The starting design is a 75-residue minibinder that lays its third strand alongside a strand of its target, a ubiquitin-like protein from Gloeophyllaceae. Backbone hydrogen bonds join the two strands, while the binder's first helix and second strand touch the surrounding surface.

Target sequence: MTDDPPSTSASPKKPALQIQLIFQNNVIPFRVRPNTPARKFLDTALNMWHLDRGSVRFVYNGKRVREEDTPEQLGMENGDEVDVLIEQFGGSSS

Starting binder sequence: SMERKIPKFIAKVTDIIDERVENIKDDKEKEKVLKKFEKIYKKNGFEAELGKKGNYFYFRLRKTGFSRNYFVIIQ

Predicted structure:
Amino acid sequence: MTDDPPSTSASPKKPALQIQLIFQNNVIPFRVRPNTPARKFLDTALNMWHLDRGSVRFVYNGKRVREEDTPEQLGMENGDEVDVLIEQFGGSSS
Amino acid sequence: SMERKIPKFIAKVTDIIDERVENIKDDKEKEKVLKKFEKIYKKNGFEAELGKKGNYFYFRLRKTGFSRNYFVIIQ
């Protein structure tokens, strides 16, 4: 009996990946899927850090991450980082 | 080190969870399955909490003795 598996690489599922959200000196790793809408892990991080959505922006690879983006649309790889940055209002103060 | 082993363990369990719940549409049925995985995490030395935010589930995990929280987002 050979392993007929299906070994064929036909349709292997894309594995989950770990990304880290970074806010100042705090890091939260998230296990997500390549098709997970970003709102799921962005909202979870906001809740964990008690941040309002309007008070921060999320940046990956120099681009703002939108809630409907997915890791595969953004080209994320395992171990990649998303920066959580305070929105500045009223210009710089110091 | 243990910091490298923890993500590997979580990754393995996440793959199993994905397989187990990918075709479950009902939140009540999905939660029943996820509660079993919560117990599996606990049996493997994690403080584990199954949570729900809006329309998705997640796990908040912390290996006993370590400070870092890990989140697993469930589709």

All structures and effects on binding described here are predicted by computation, and none has been measured.

## Y70Q

What happens when Y70Q puts glutamine in place of the binder's Tyr70, a third-strand residue resting on target Pro29? The swap is predicted to be severely damaging, so the starting sequence remains the working design. Gln70 still reaches Pro29, but a flexible polar chain probably covers proline less well than an aromatic ring.

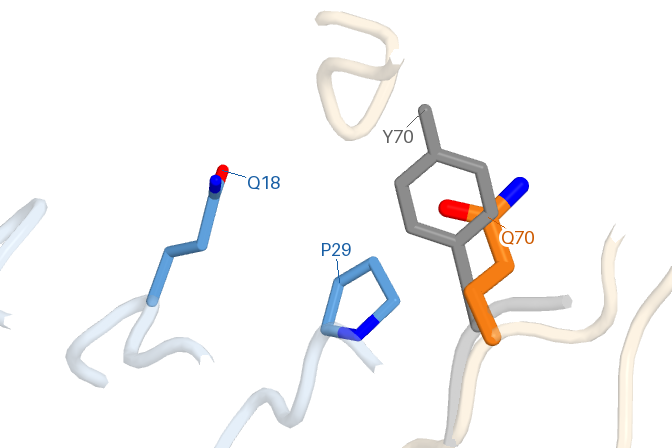
Y70Q beside target Gln18 and Pro29, with the old side chain gray, the new one orange and target residues blue. In every panel, a dashed line is a polar contact in that particular model; some don't hold up in repeat predictions, and the text doesn't count them.

## R60E

Binder Arg60, on the second strand, leans on target Met48, so what does reversing its charge with R60E do? The mutant scores far below the working design. It has no reliably modelled position on the target, which leaves open whether arginine's reach or its charge matters more.

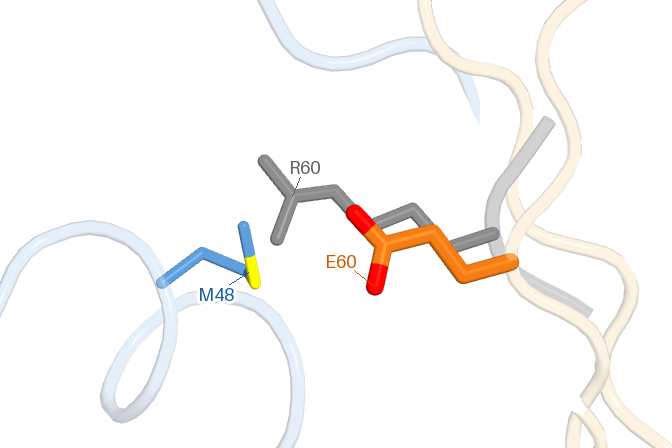
R60E near target Met48.

## Y70M, F71L and Q75T

Binder Tyr70 touches target Pro29, Gln75 touches Arg33, and Phe71 sits among Ile28, Phe30, Thr44 and Met48 while bonding to the backbone of Pro29 and Arg31. How do Y70M, F71L and Q75T fare together?

The predicted effect is negative, and the binder sits differently. Met70 keeps Pro29 and Thr75 has no lasting partner, while Leu71 touches Ile28 and Met48 and pairs its backbone with Val27. The altered strand pairing may be the cost, though no single swap can be blamed.

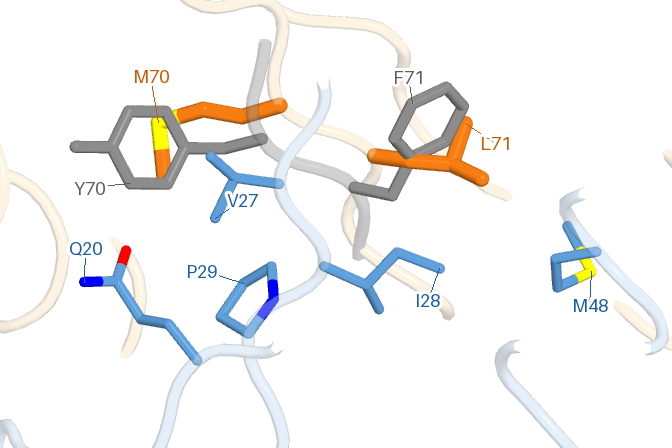
F71L and Y70M near target Val27, Ile28, Pro29 and Met48, with the old binder overlaid on the new pose.

## R68M

Does R68M matter in the binder loop where Arg68 lies against target Pro29? It is predicted to be tolerated, with no gain, so Arg68 stays. Methionine makes the same contact, suggesting that it needs no positive charge.

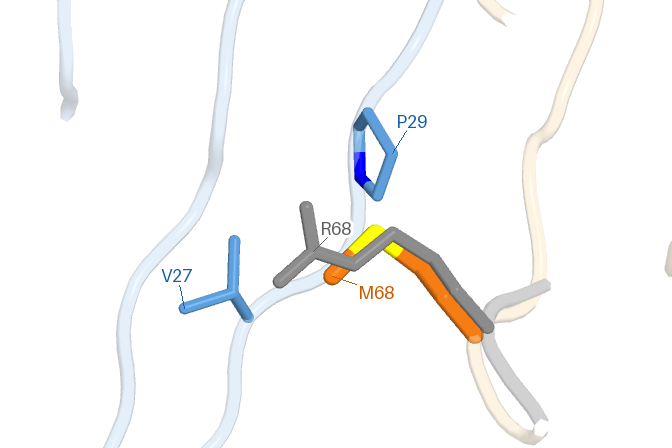
R68M beside target Val27 and Pro29.

## P7H

What comes of P7H in the binder's first helix, where Pro7 only grazes target Gln18 and Arg31? The mutant scores about level with the working design and is set aside. His7 hydrogen-bonds to Gln18 and touches Pro29, but binder Glu22 loses its salt bridge to target Lys13, perhaps offsetting the gain.

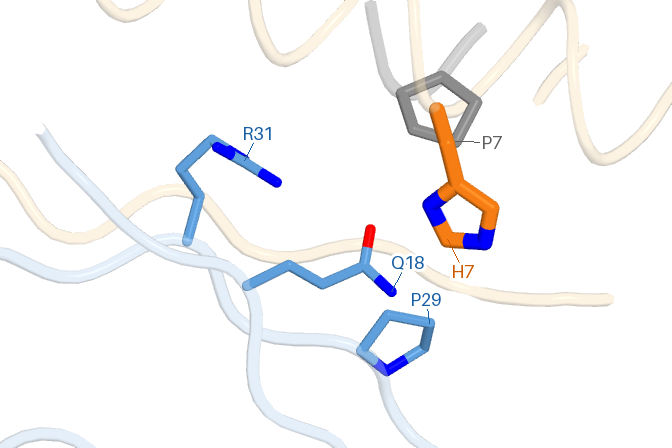
P7H with target Gln18, Pro29 and Arg31.

## T14Y, Y56D and I73W

Binder Thr14 rests on target Arg31, and Tyr56 hydrogen-bonds to Thr44 and the backbone of Lys40. Binder Ile73 nestles among Phe30, Val32, Lys40 and Phe41 and pairs with the Arg31 backbone. What follows from T14Y, Y56D and I73W?

The combination is far inferior by the score, and no dependable placement emerges. Tryptophan may overfill the isoleucine site, and aspartate lacks tyrosine's reach, but the three effects cannot be separated.

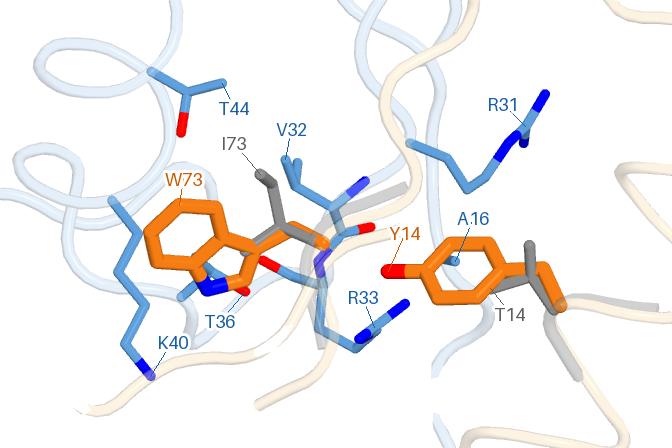
I73W and T14Y overlaid on the earlier pose, near target Ala16, Arg31, Val32 and Lys40.

## P7E

How does P7E change things, given binder Pro7's faint contact with target Gln18 and Arg31? The swap is predicted to be advantageous and enters the working design. Glu7 lies against Gln18 and hydrogen-bonds to it, while binder Lys53 leaves target Asp43. Histidine also bonds to Gln18 without benefit, so the negative charge near Arg31 may be what helps.

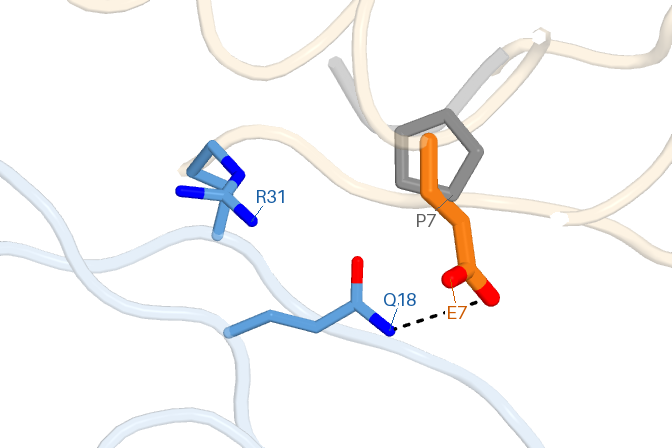
P7E beside target Gln18 and Arg31.

## E7S, N69M and Y70F

With binder Glu7 bonded to target Gln18, loop residue Asn69 against Met48 and Tyr70 against Pro29, what do E7S, N69M and Y70F bring? The predicted effect is strongly negative. Ser7 keeps the hydrogen bond and Phe70 keeps Pro29, but Met69 merely brushes Ile28, Pro29 and Met48, and binder Arg60 loses Met48. Looser packing there may contribute, although the responsible swap is unknown.

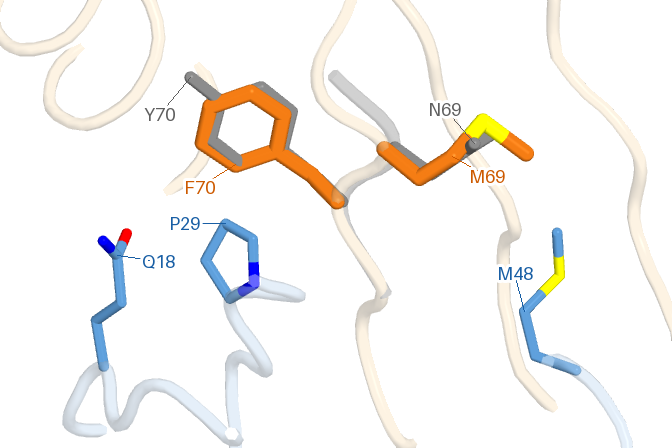
N69M and Y70F with target Gln18, Pro29 and Met48.

## D18A, E22K and R68K

Binder Asp18, in the first helix, touches target Arg33, loop residue Glu22 forms a salt bridge with Lys13, and Arg68 meets Pro29. Where do D18A, E22K and R68K leave the design?

The mutant scores far below the working design. Lys68 retains Pro29, but Ala18 and Lys22 find no stable partners, and binder Arg60, Val72 and Gln75 each lose a contact. Removing two acids and adding a lysine near the target's Lys13 and Arg33 is a plausible cause.

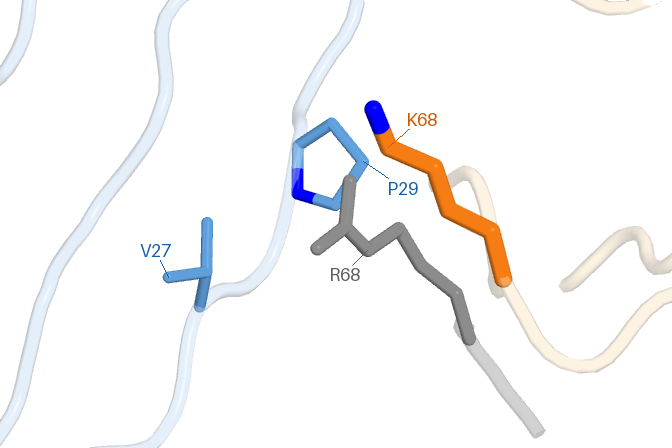
R68K beside target Val27 and Pro29.

## E19H

What does E19H do in the first helix, where binder Glu19 forms a salt bridge with target Lys13? The predicted effect is neutral, and Glu19 is kept. His19 holds no steady contact, while binder Arg68 gains one with target Val27. This particular salt bridge seems dispensable.

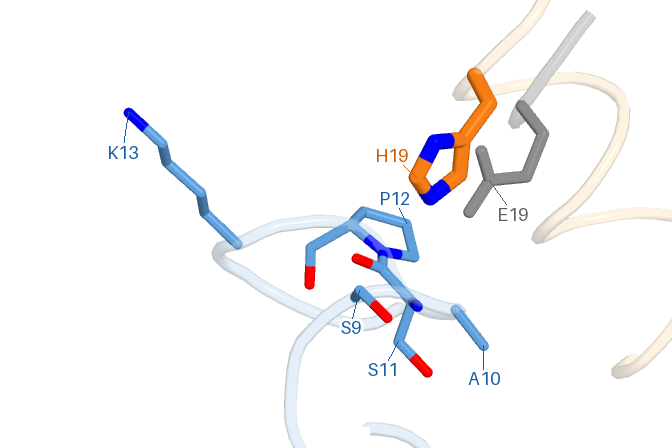
E19H near the target stretch from Ser9 to Lys13.

## F71Y

Binder Phe71 is surrounded by target Ile28, Phe30, Thr44 and Met48, so how is the extra hydroxyl of F71Y received? The mutant is inferior by the score. Tyr71 keeps the same neighbours and backbone bonds, but binder Arg60, Val72 and Gln75 lose contacts with target Met48, Arg31 and Lys40, respectively. Fitting a hydroxyl into this largely nonpolar patch may disturb its surroundings.

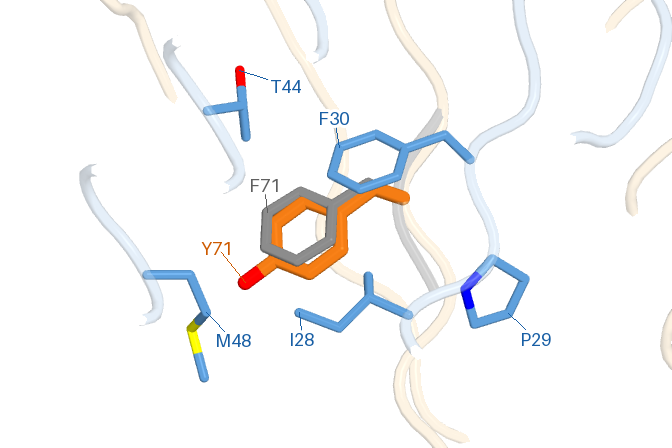
F71Y among target Ile28, Phe30, Thr44 and Met48.

## N55D

What about N55D, in a binder loop where Asn55 has no lasting contact with the target? This mutant scores far above the working design and replaces it. Asp55 forms a salt bridge with target Arg39, and binder Lys53 regains Asp43. The new charge pair, made with almost no change in size, probably outweighs the contacts lost by binder Glu22, Val72 and Gln75.

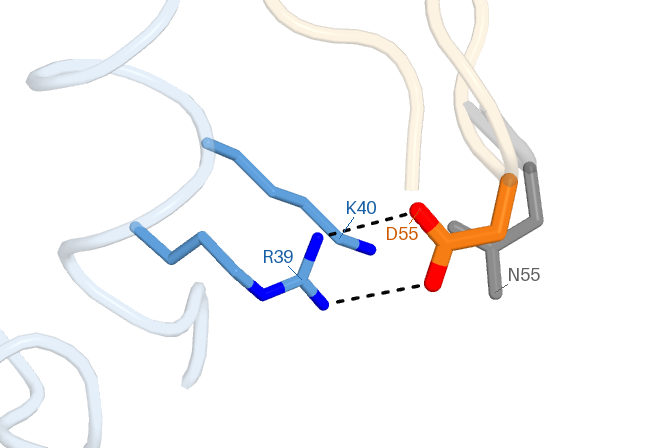
N55D beside target Arg39 and Lys40.

## A11L

How does A11L fare where binder Ala11, in the first helix, sits against target Arg31? It is predicted to be highly damaging. Leu11 touches Ala16 as well as Arg31, and binder Ile10, Thr14 and Asp15 all gain contacts. These additions do not explain the drop, though the bulkier side chain may force the helix to sit less favorably.

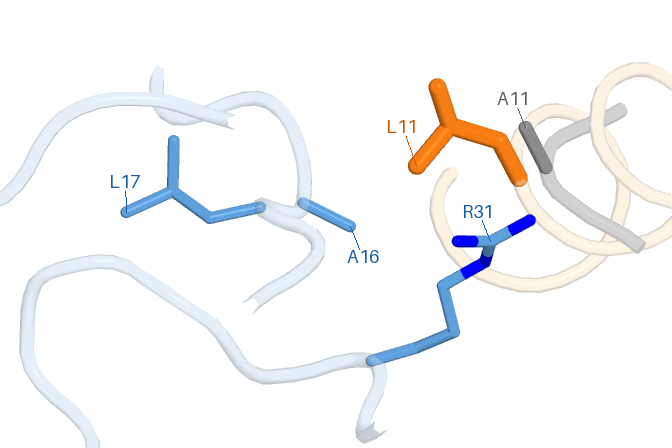
A11L with target Ala16, Leu17 and Arg31.

## D18H, E22D and F71A

Binder Asp18 now forms a salt bridge with target Arg33, Glu22 hardly reaches Lys13, and Phe71 occupies the patch around Phe30. What results from D18H, E22D and F71A?

The mutant is superior by the score, and all three swaps join the working design. His18 rests on Arg33, while Asp22 forms salt bridges with both Lys13 and Arg33. Ala71 preserves the backbone pairing and still touches Phe30 and Met48. Binder Tyr58 gains target Thr44, and Ile10 and Val72 gain Arg31. The credit cannot be divided, but the large ring appears unnecessary in this setting.

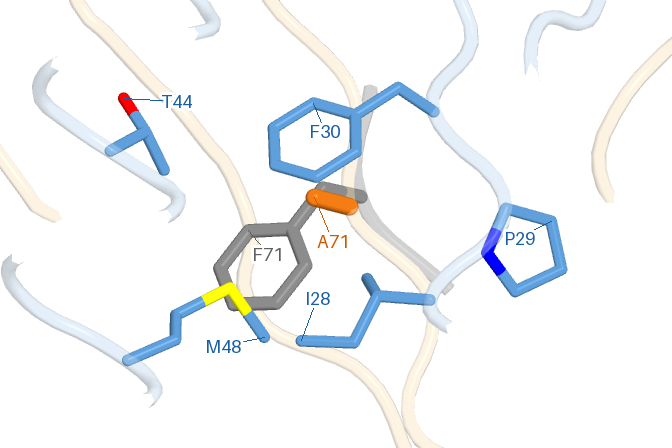
F71A among target Ile28, Phe30, Thr44 and Met48.

## H18N

Does H18N make a difference where binder His18 leans on target Arg33? The two designs score about the same, and His18 stays. Asn18 touches Arg33 too, so the contact seems not to require a ring.

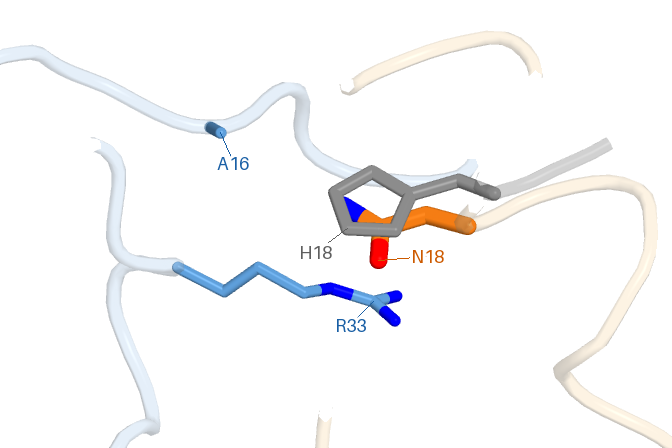
H18N near target Ala16 and Arg33.

## Q75D

The binder's terminal Gln75 hydrogen-bonds to target Asn35 and Thr36 and lies against Lys40. What is the effect of Q75D? It is predicted to be tolerated, without improvement, and is not adopted. Asp75 keeps Thr36 and gains a salt bridge with Lys40 but loses Asn35, apparently an even trade.

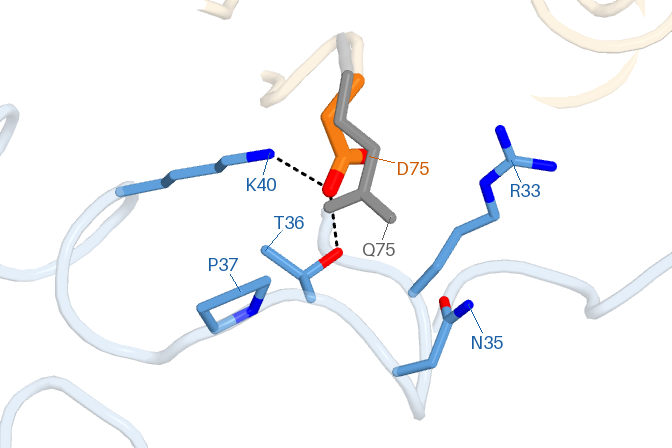
Q75D with target Asn35, Thr36 and Lys40.

## Q75S

What if Q75S shortens the same glutamine, which meets target Asn35, Thr36 and Lys40? The predicted effect is negligible, and Gln75 remains. Ser75 still bonds to Thr36 and touches Lys40, suggesting that several polar side chains can serve here.

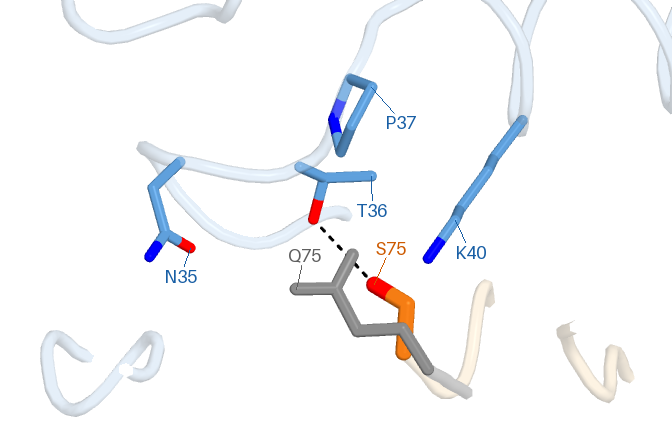
Q75S beside target Asn35, Thr36 and Lys40.

## What the target favors

The best design carries P7E, D18H, E22D, N55D and F71A. It scores far above the start, and its interface is modelled with confidence.

Final binder sequence: SMERKIEKFIAKVTDIIHERVDNIKDDKEKEKVLKKFEKIYKKNGFEAELGKKGDYFYFRLRKTGFSRNYAVIIQ

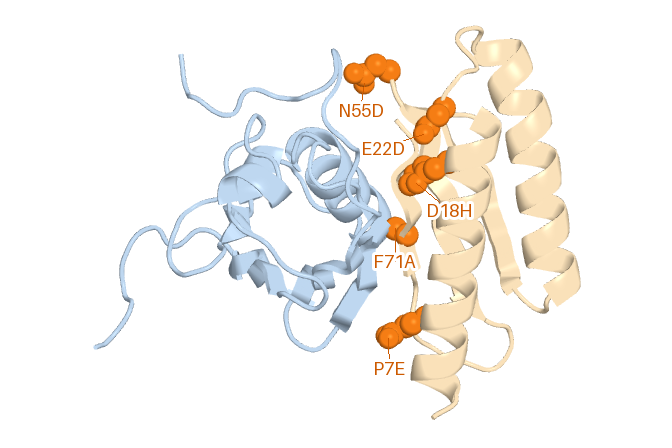
The final complex, with the target pale blue, the binder pale orange and side chains that differ from the start as orange spheres.

The predictions favor a binder strand whose positions 71 and 73 pair with the backbone of target Pro29 and Arg31. Tyrosine at 70 covers Pro29, and isoleucine at 73 fills the nonpolar site by Phe30, Val32 and Phe41. Alanine suffices at 71, at least alongside His18 and Asp22. On the second strand, Tyr56, Tyr58 and Arg60 lie against the target helix.

They also favor acids facing the target's basic and polar residues: above all aspartate at 55 for Arg39, then glutamate at 7 for Gln18, and probably aspartate at 22 for Lys13 and Arg33. Binder positions 18, 19, 68 and 75 accept the single swaps tried there.

The changes predicted to be worth avoiding are leucine's bulk at 11, glutamate at 60, glutamine at 70 and tyrosine at 71, along with combinations that shift the strand pairing or strip the acids facing Lys13 and Arg33.